Client: The target is an ASCH domain-containing protein from unclassified Chloroflexota.

Target sequence: MAEAIVSPDGKLQITRHSIVYPTMGPKSVQGALKNLSTAPVSAEIVVEFYDEPGTPLGQSTGVFKDIAPGEIRLFDLWAERLPNMYEVESHKIISLRTIA

Starting nanobody sequence: QVQLVESGGGVVQPGRSLRLSCAASGSISSINFMGWYRQAPGKQRELVASILIGGSLTNYADSVKGRFTISRDNSKNTMYLQMNSLKPEDTAVYYCYASTRIRIAEGKYEQYQYWGQGTQVTVSS

A model of the two together, with the target as the first chain:
């Protein structure tokens, strides 16, 4: 279970996020994103993946349009098309921001 | 291009059970989450339960844990919500949802949400 993250403008919160191993497909980061504001917002999440020693392997970006006030939206960001995607062992949310 | 059709709502007495169904059709291969939201009069829409497609991960709102169970029949692209021990506080319009993930650039994905029409669940004597 990973630590909660709030966007710089205070409008968005990732309440949980973790790396997961689905039965089909690549490893991914799943979690929950909440709109803390009183108006609809759109969001961008960037996750970075690392191998076992902690070497960065690449990034995945998710875009989430029109999140209603108070809405919790689930996300699934795949470690796909990375050069060494089978070496993924950990992750970090490196950006959470509102977008137009 | 995903259509969602809910069924199974109704009026029941407290303590009874209902089973909601949601059938997905259309461009269903890109669906990554399915689940249920509900909205009671004067309240914000809240996530009730969700399930990861292609995995075993499920999520529940605290208010329904232990009483509601989400499940999926992969062969029929149909999702179910078994609602046991219903309470008046469960009264709401229940919306099936599905999300799809679309690659828009290398390493970048947009997640789209699709909603059903909603089905009314009313728990009262």
């Amino acid at each position: 279970m990973a630590e909660a993250i709030v966007s710089p403008d205070g409008k968005l919160q990732i309440t949980r996020h973790s790396i997961v191993y689905p039965t089909m497909g690549p490893k991914s980061v799943q979690g929950a994103l909440k709109n803390l504001s009183t108006a609809p917002v759109s969001a961008e999440i960037v996750v970075e993946f690392y191998d076992e020693p902690g070497t960065p392997l690449g990034q995945s970006t998710g875009v989430f349009k029109d999140i209603a006030p108070g809405e919790i939206r689930l996300f699934d960001l795949w470690a796909e098309r990375l050069p060494n995607m089978y070496e993924v062992e950990s992750h970090k949310i490196i950006s959470l921001r509102t977008i137009a | 291009q995903v259509q969602l059709v809910e069924s199974g709502g109704g009026v029941v007495q407290p303590g009874r059970s209902l089973r909601l169904s949601c059938a997905a059709s259309g461009s269903i291969s890109s669906i990554n989450f399915m689940g249920w939201y509900r909205q009671a009069p004067g309240k914000q829409r809240e996530l009730v339960a969700s399930i990861l497609i292609g995995g075993s991960l499920t999520n529940y709102a605290d208010s329904v844990k232990g009483r509601f169970t989400i499940s999926r029949d992969n062969s029929k692209n149909t999702m179910y919500l078994q609602m046991n021990s219903l309470k008046p506080e469960d009264t709401a319009v229940y919306y099936c949802y599905a999300s799809t993930r679309i690659r828009i650039a290398e390493g970048k994905y947009e997640q789209y949400q699709y909603w059903g029409q909603g089905t009314q669940v009313t728990v009262s004597s």

Consultant: All structures and outcomes here are computed predictions, untested by experiment.

Client: Numbering each chain sequentially, the first candidate has serine in place of binder Gly54, which grazes target Pro22 and Thr23 from CDR2. What happens?

Consultant: Predicted affinity falls sharply, so the starting design remains the baseline. No reliable pose emerges to explain why.

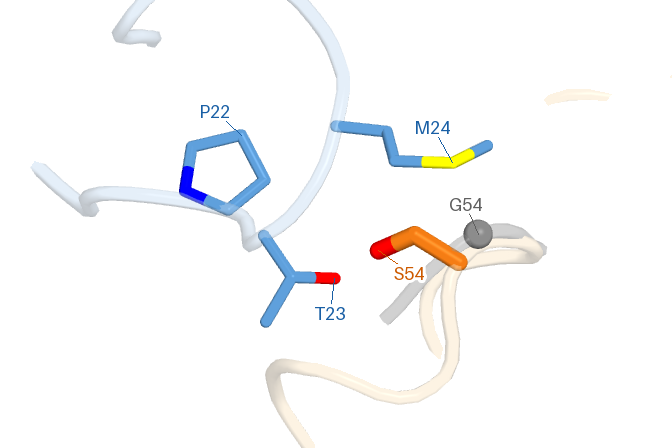
Serine (orange) in place of binder Gly54 (gray), with target Pro22, Thr23 and Met24 (blue). Dashes in these pictures mark polar contacts in a single prediction; the text follows the consensus of the predictions, so the two can differ.

Client: Binder Tyr109, in CDR3, pairs backbones with target Thr61 and Val63 and hydrogen-bonds to Glu80. What about phenylalanine in its place?

Consultant: Predicted affinity holds level, and tyrosine stays. The pairing persists, while binder Arg101 gains a salt bridge to target Glu80, perhaps offsetting the lost hydroxyl.

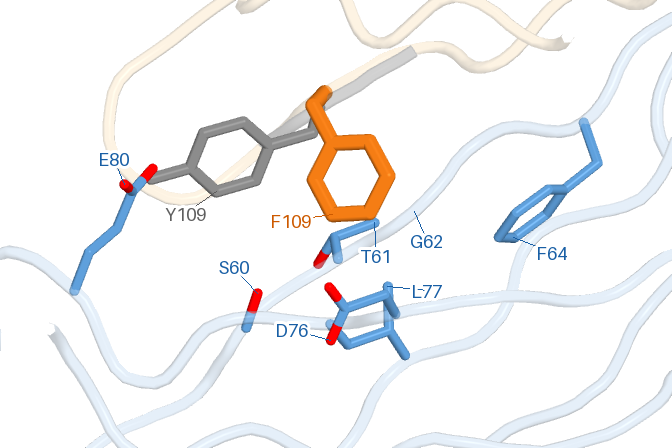
Phenylalanine in place of Tyr109, with target Thr61 and Glu80.

Client: And serine in place of that same Tyr109?

Consultant: It is computed to be neutral and is set aside. Backbone pairing survives and the Arg101 bridge appears again, though binder Leu57 leaves target Gln30. The ring seems dispensable.

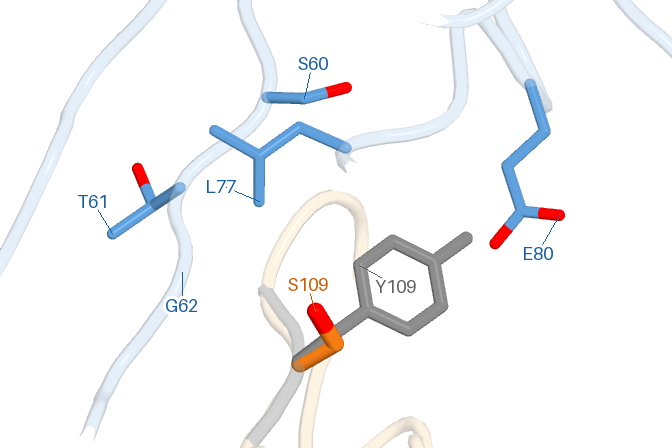
Serine in place of Tyr109, with target Thr61 and Glu80.

Client: What about valine in place of CDR1's Phe33, which rests against target Leu74, Phe75 and Asp76?

Consultant: This candidate is predicted to bind better and becomes the baseline. Valine touches only Leu74, now joined by binder Ser50 and Leu52. Binder Tyr37 switches its hydrogen bond from target Ile72 to Glu71, and binder Asn59 releases target Arg16. A smaller side chain may let its neighbors settle against this strand.

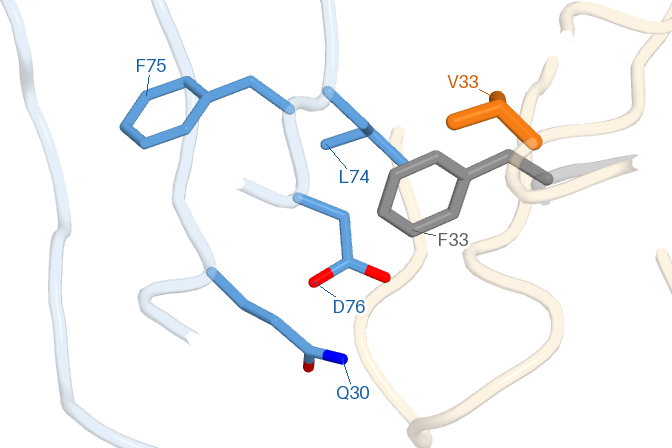
Valine in place of Phe33, with target Leu74, Phe75 and Asp76.

Client: And asparagine in place of binder Tyr109, still bonded to target Thr61, Val63 and Glu80?

Consultant: Predicted affinity hardly moves, so the baseline stands. The Glu80 bond goes but backbone pairing remains, suggesting that the main chain matters most here.

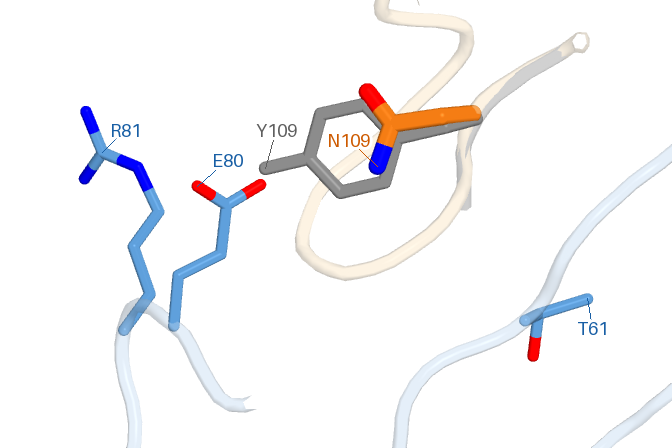
Asparagine in place of Tyr109, with target Thr61, Glu80 and Arg81.

Client: CDR3's Lys108 forms a salt bridge with target Glu44 and lies against Thr61 and Val63. How does leucine fare in its place?

Consultant: It is computed to be strongly unfavorable and is dropped. Leucine retains only the Thr61 contact, and losing the charge pair probably hurts.

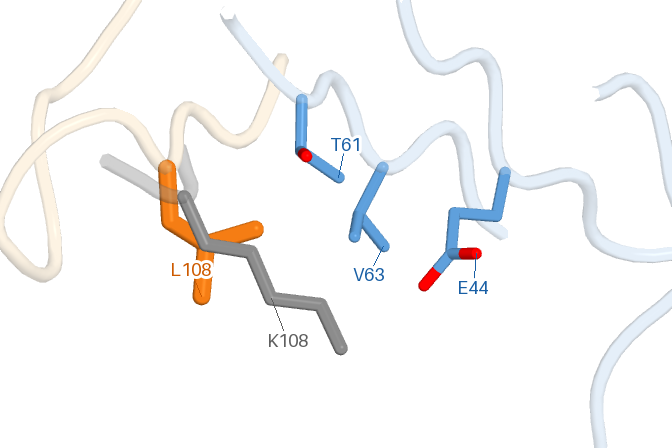
Leucine in place of Lys108, with target Glu44, Thr61 and Val63.

Client: Next come arginine in place of binder Gly54, now grazing target Gln30, and glutamate in place of CDR3's Gln111, which touches target Phe64 and bonds to the Val63 and Leu74 backbones. What do they do together?

Consultant: Predicted affinity rises, and both enter the baseline. Arginine lies against target Pro22 and Trp78, hydrogen-bonds to Ser28 and the Met24 and Pro26 backbones, and forms a salt bridge with Asp76; its own backbone bonds to Gln30. Glutamate keeps only the Phe64 contact. Arginine's network is a plausible cause, but this candidate cannot separate the mutations.

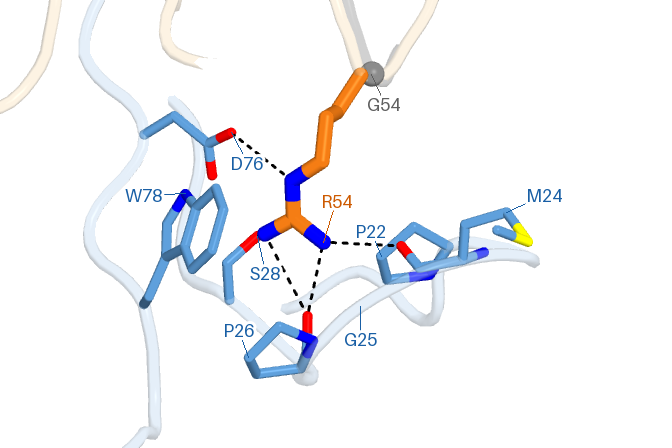
Arginine in place of Gly54, with target Pro22, Met24, Pro26, Ser28, Asp76 and Trp78.

Client: What of tryptophan in place of CDR3's Glu106, which has a salt bridge to target Arg81?

Consultant: Predicted affinity is much the same, and glutamate stays. Tryptophan leans on Arg81, so aromatic contact may compensate for the charge pair.

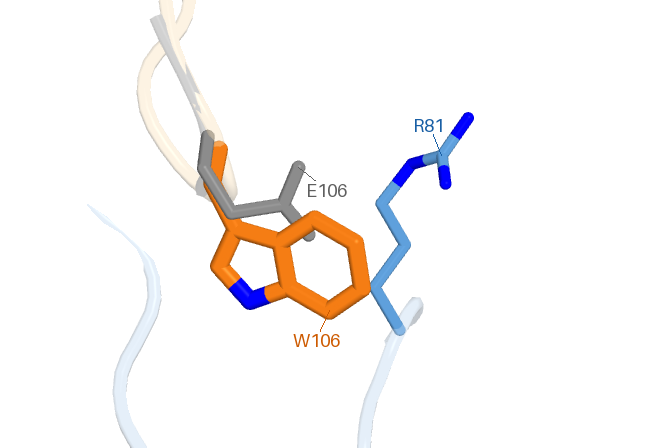
Tryptophan in place of Glu106, with target Arg81.

Client: And serine in place of CDR1's Asn32, which brushes target Asp76 and Trp78?

Consultant: The mutation is computed to be neutral and is not kept. Serine makes no lasting target contact, but there was probably little to lose.

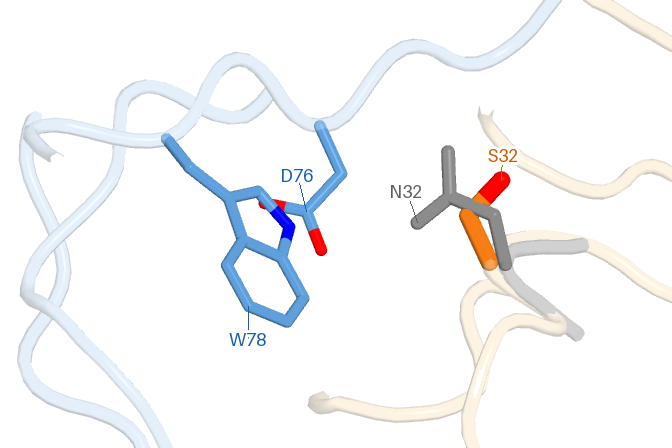
Serine in place of Asn32, with target Asp76 and Trp78.

Client: CDR3's Arg101 touches target Trp78 and pairs with Glu80's charge. What does tyrosine do in its place?

Consultant: Predicted affinity stays level, leaving the baseline unchanged. Tyrosine meets target Phe64, Asp76 and Leu77 and bonds to the Asp76 backbone, apparently an even trade for arginine's contacts.

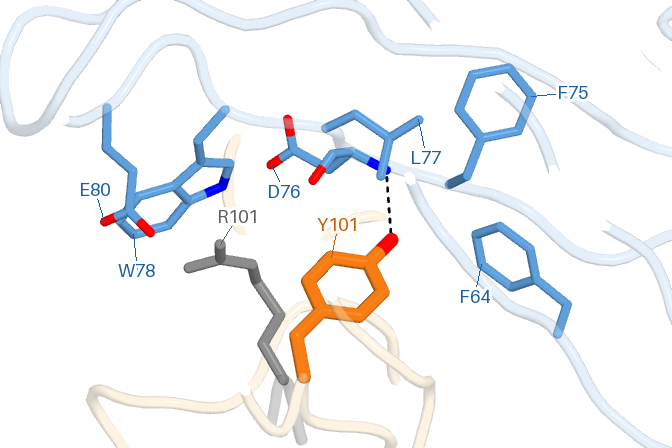
Tyrosine in place of Arg101, with target Phe64, Asp76, Leu77, Trp78 and Glu80.

Client: How about tyrosine in place of binder Arg54, whose network spans the target's Pro22 loop, Ser28 and Asp76?

Consultant: That candidate is predicted to bind worse and is dropped. Only the Trp78 contact and the backbone bond to Gln30 survive on the target, so bulk seems a poor substitute for arginine's charge and hydrogen bonds.

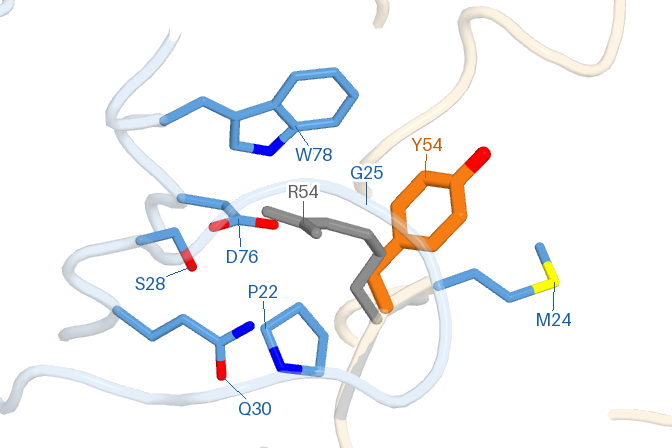
Tyrosine in place of Arg54, with target Ser28, Gln30, Asp76 and Trp78.

Client: And glutamate in place of Arg54, within that same network?

Consultant: Predicted affinity decreases, so arginine stays. Just the backbone bond to target Gln30 remains. Glutamate cannot donate arginine's hydrogen bonds, and target Asp76 may repel it.

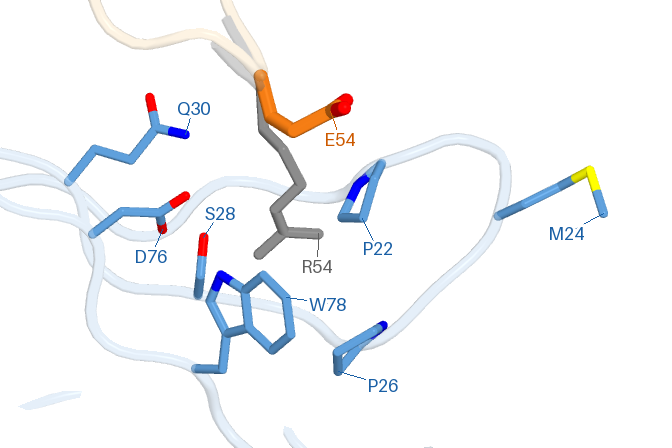
Glutamate in place of Arg54, with target Ser28, Gln30 and Asp76.

Client: What about threonine in place of CDR2's Ser50, now only skimming target Leu74?

Consultant: It is predicted to bind about equally, and serine stays. Threonine also just skims Leu74, so its extra methyl seems to add little.

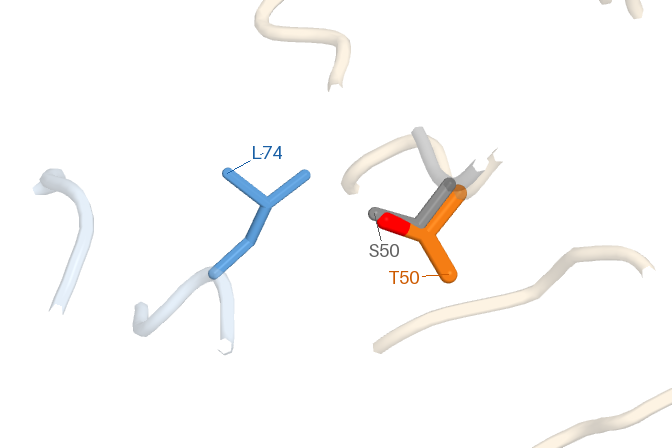
Threonine in place of Ser50, with target Leu74.

Client: CDR2's Leu52 sits against target Gln30, Leu74 and Phe75. What if proline takes its place?

Consultant: Predicted affinity falls, and leucine is retained. Proline reaches only Gln30, probably sacrificing useful hydrophobic contact, and may also constrain the backbone.

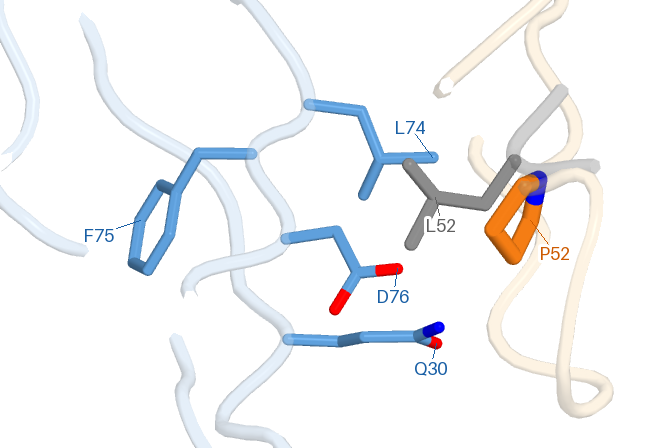
Proline in place of Leu52, with target Gln30, Leu74 and Phe75.

Client: And methionine in place of CDR2's Thr58, whose backbone hydrogen-bonds to target Arg16?

Consultant: Predicted affinity is essentially unchanged, so the baseline stands. Methionine merely brushes target Arg16 and Leu74, suggesting the lost bond matters little.

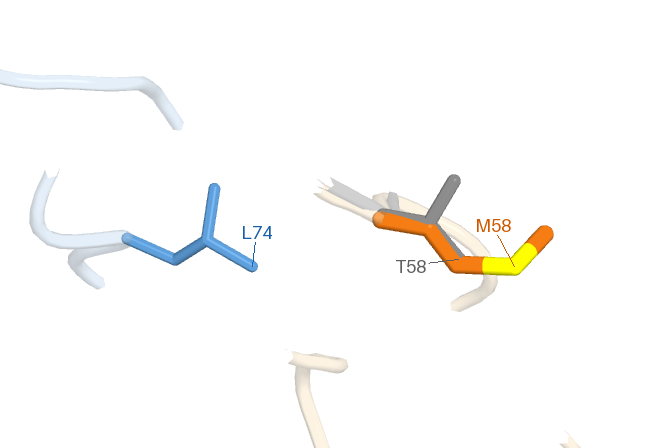
Methionine in place of Thr58, with target Leu74.

Client: What about methionine in place of binder Arg101, still engaging target Trp78 and Glu80?

Consultant: Predicted affinity increases, making this the baseline. Methionine trades those partners for target Phe64, while binder Asn32 and Asn59 gain hydrogen bonds to the backbones of target Asp76 and Ile72, respectively. A flexible, nonpolar chain may fit beside that ring while letting other residues settle.

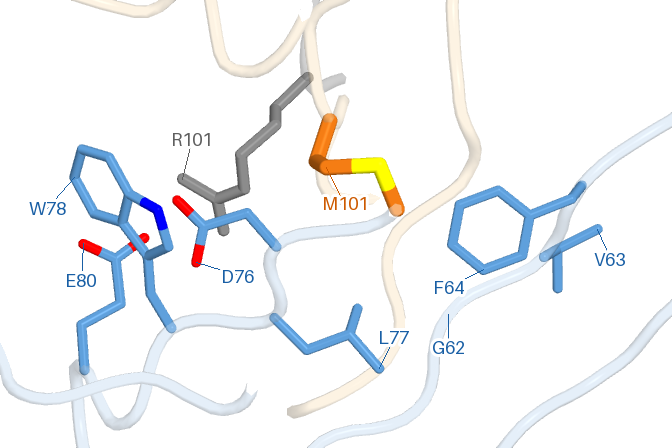
Methionine in place of Arg101, with target Phe64, Trp78 and Glu80.

Client: And leucine in place of binder Met101, against target Phe64?

Consultant: It is computed to be unfavorable, so methionine stays. Leucine touches Phe64 and also Leu77, so contacts alone don't explain the decline. Its branched shape may fit less comfortably.

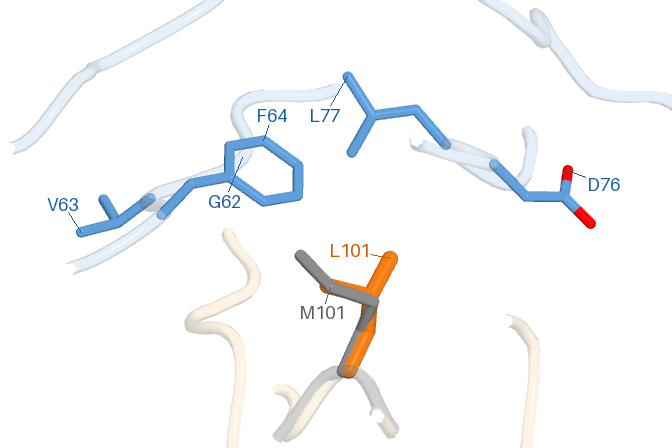
Leucine in place of Met101, with target Phe64 and Leu77.

Client: Which design comes out best?

Consultant: The one carrying Val33, Arg54, Met101 and Glu111. It is predicted to bind far better than the start, with a confidently modelled interface.

Final sequence: QVQLVESGGGVVQPGRSLRLSCAASGSISSINVMGWYRQAPGKQRELVASILIRGSLTNYADSVKGRFTISRDNSKNTMYLQMNSLKPEDTAVYYCYASTMIRIAEGKYEEYQYWGQGTQVTVSS

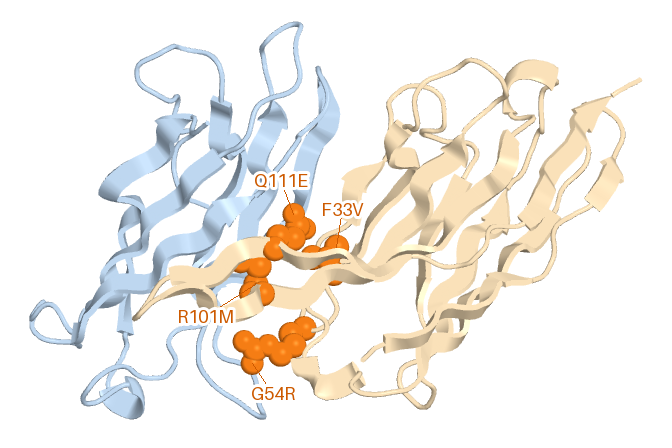
The final complex, with the target pale blue, the binder pale orange and mutated side chains as orange spheres.

Client: So what does this target want from a binder?

Consultant: The predictions favor a CDR3 that pairs its backbone with the target strand at Thr61 and Val63, through binder Gly107, Tyr109 and Glu111. They favor lysine at binder 108 facing target Glu44, and flexible, nonpolar methionine at binder 101 against target Phe64. Binder Glu111 also forms a salt bridge with target Arg73, though its separate benefit is unknown.

Around target Leu74, they favor compact valine at binder 33 and hydrophobic leucine at 52. At binder 54 they favor arginine, linking the target's Pro22 loop to Asp76.

Binder positions 32, 50, 58, 106 and 109 appear to tolerate the substitutions tried. The predictions argue against serine, tyrosine or glutamate at 54, proline at 52, and leucine at 108 or in place of Met101.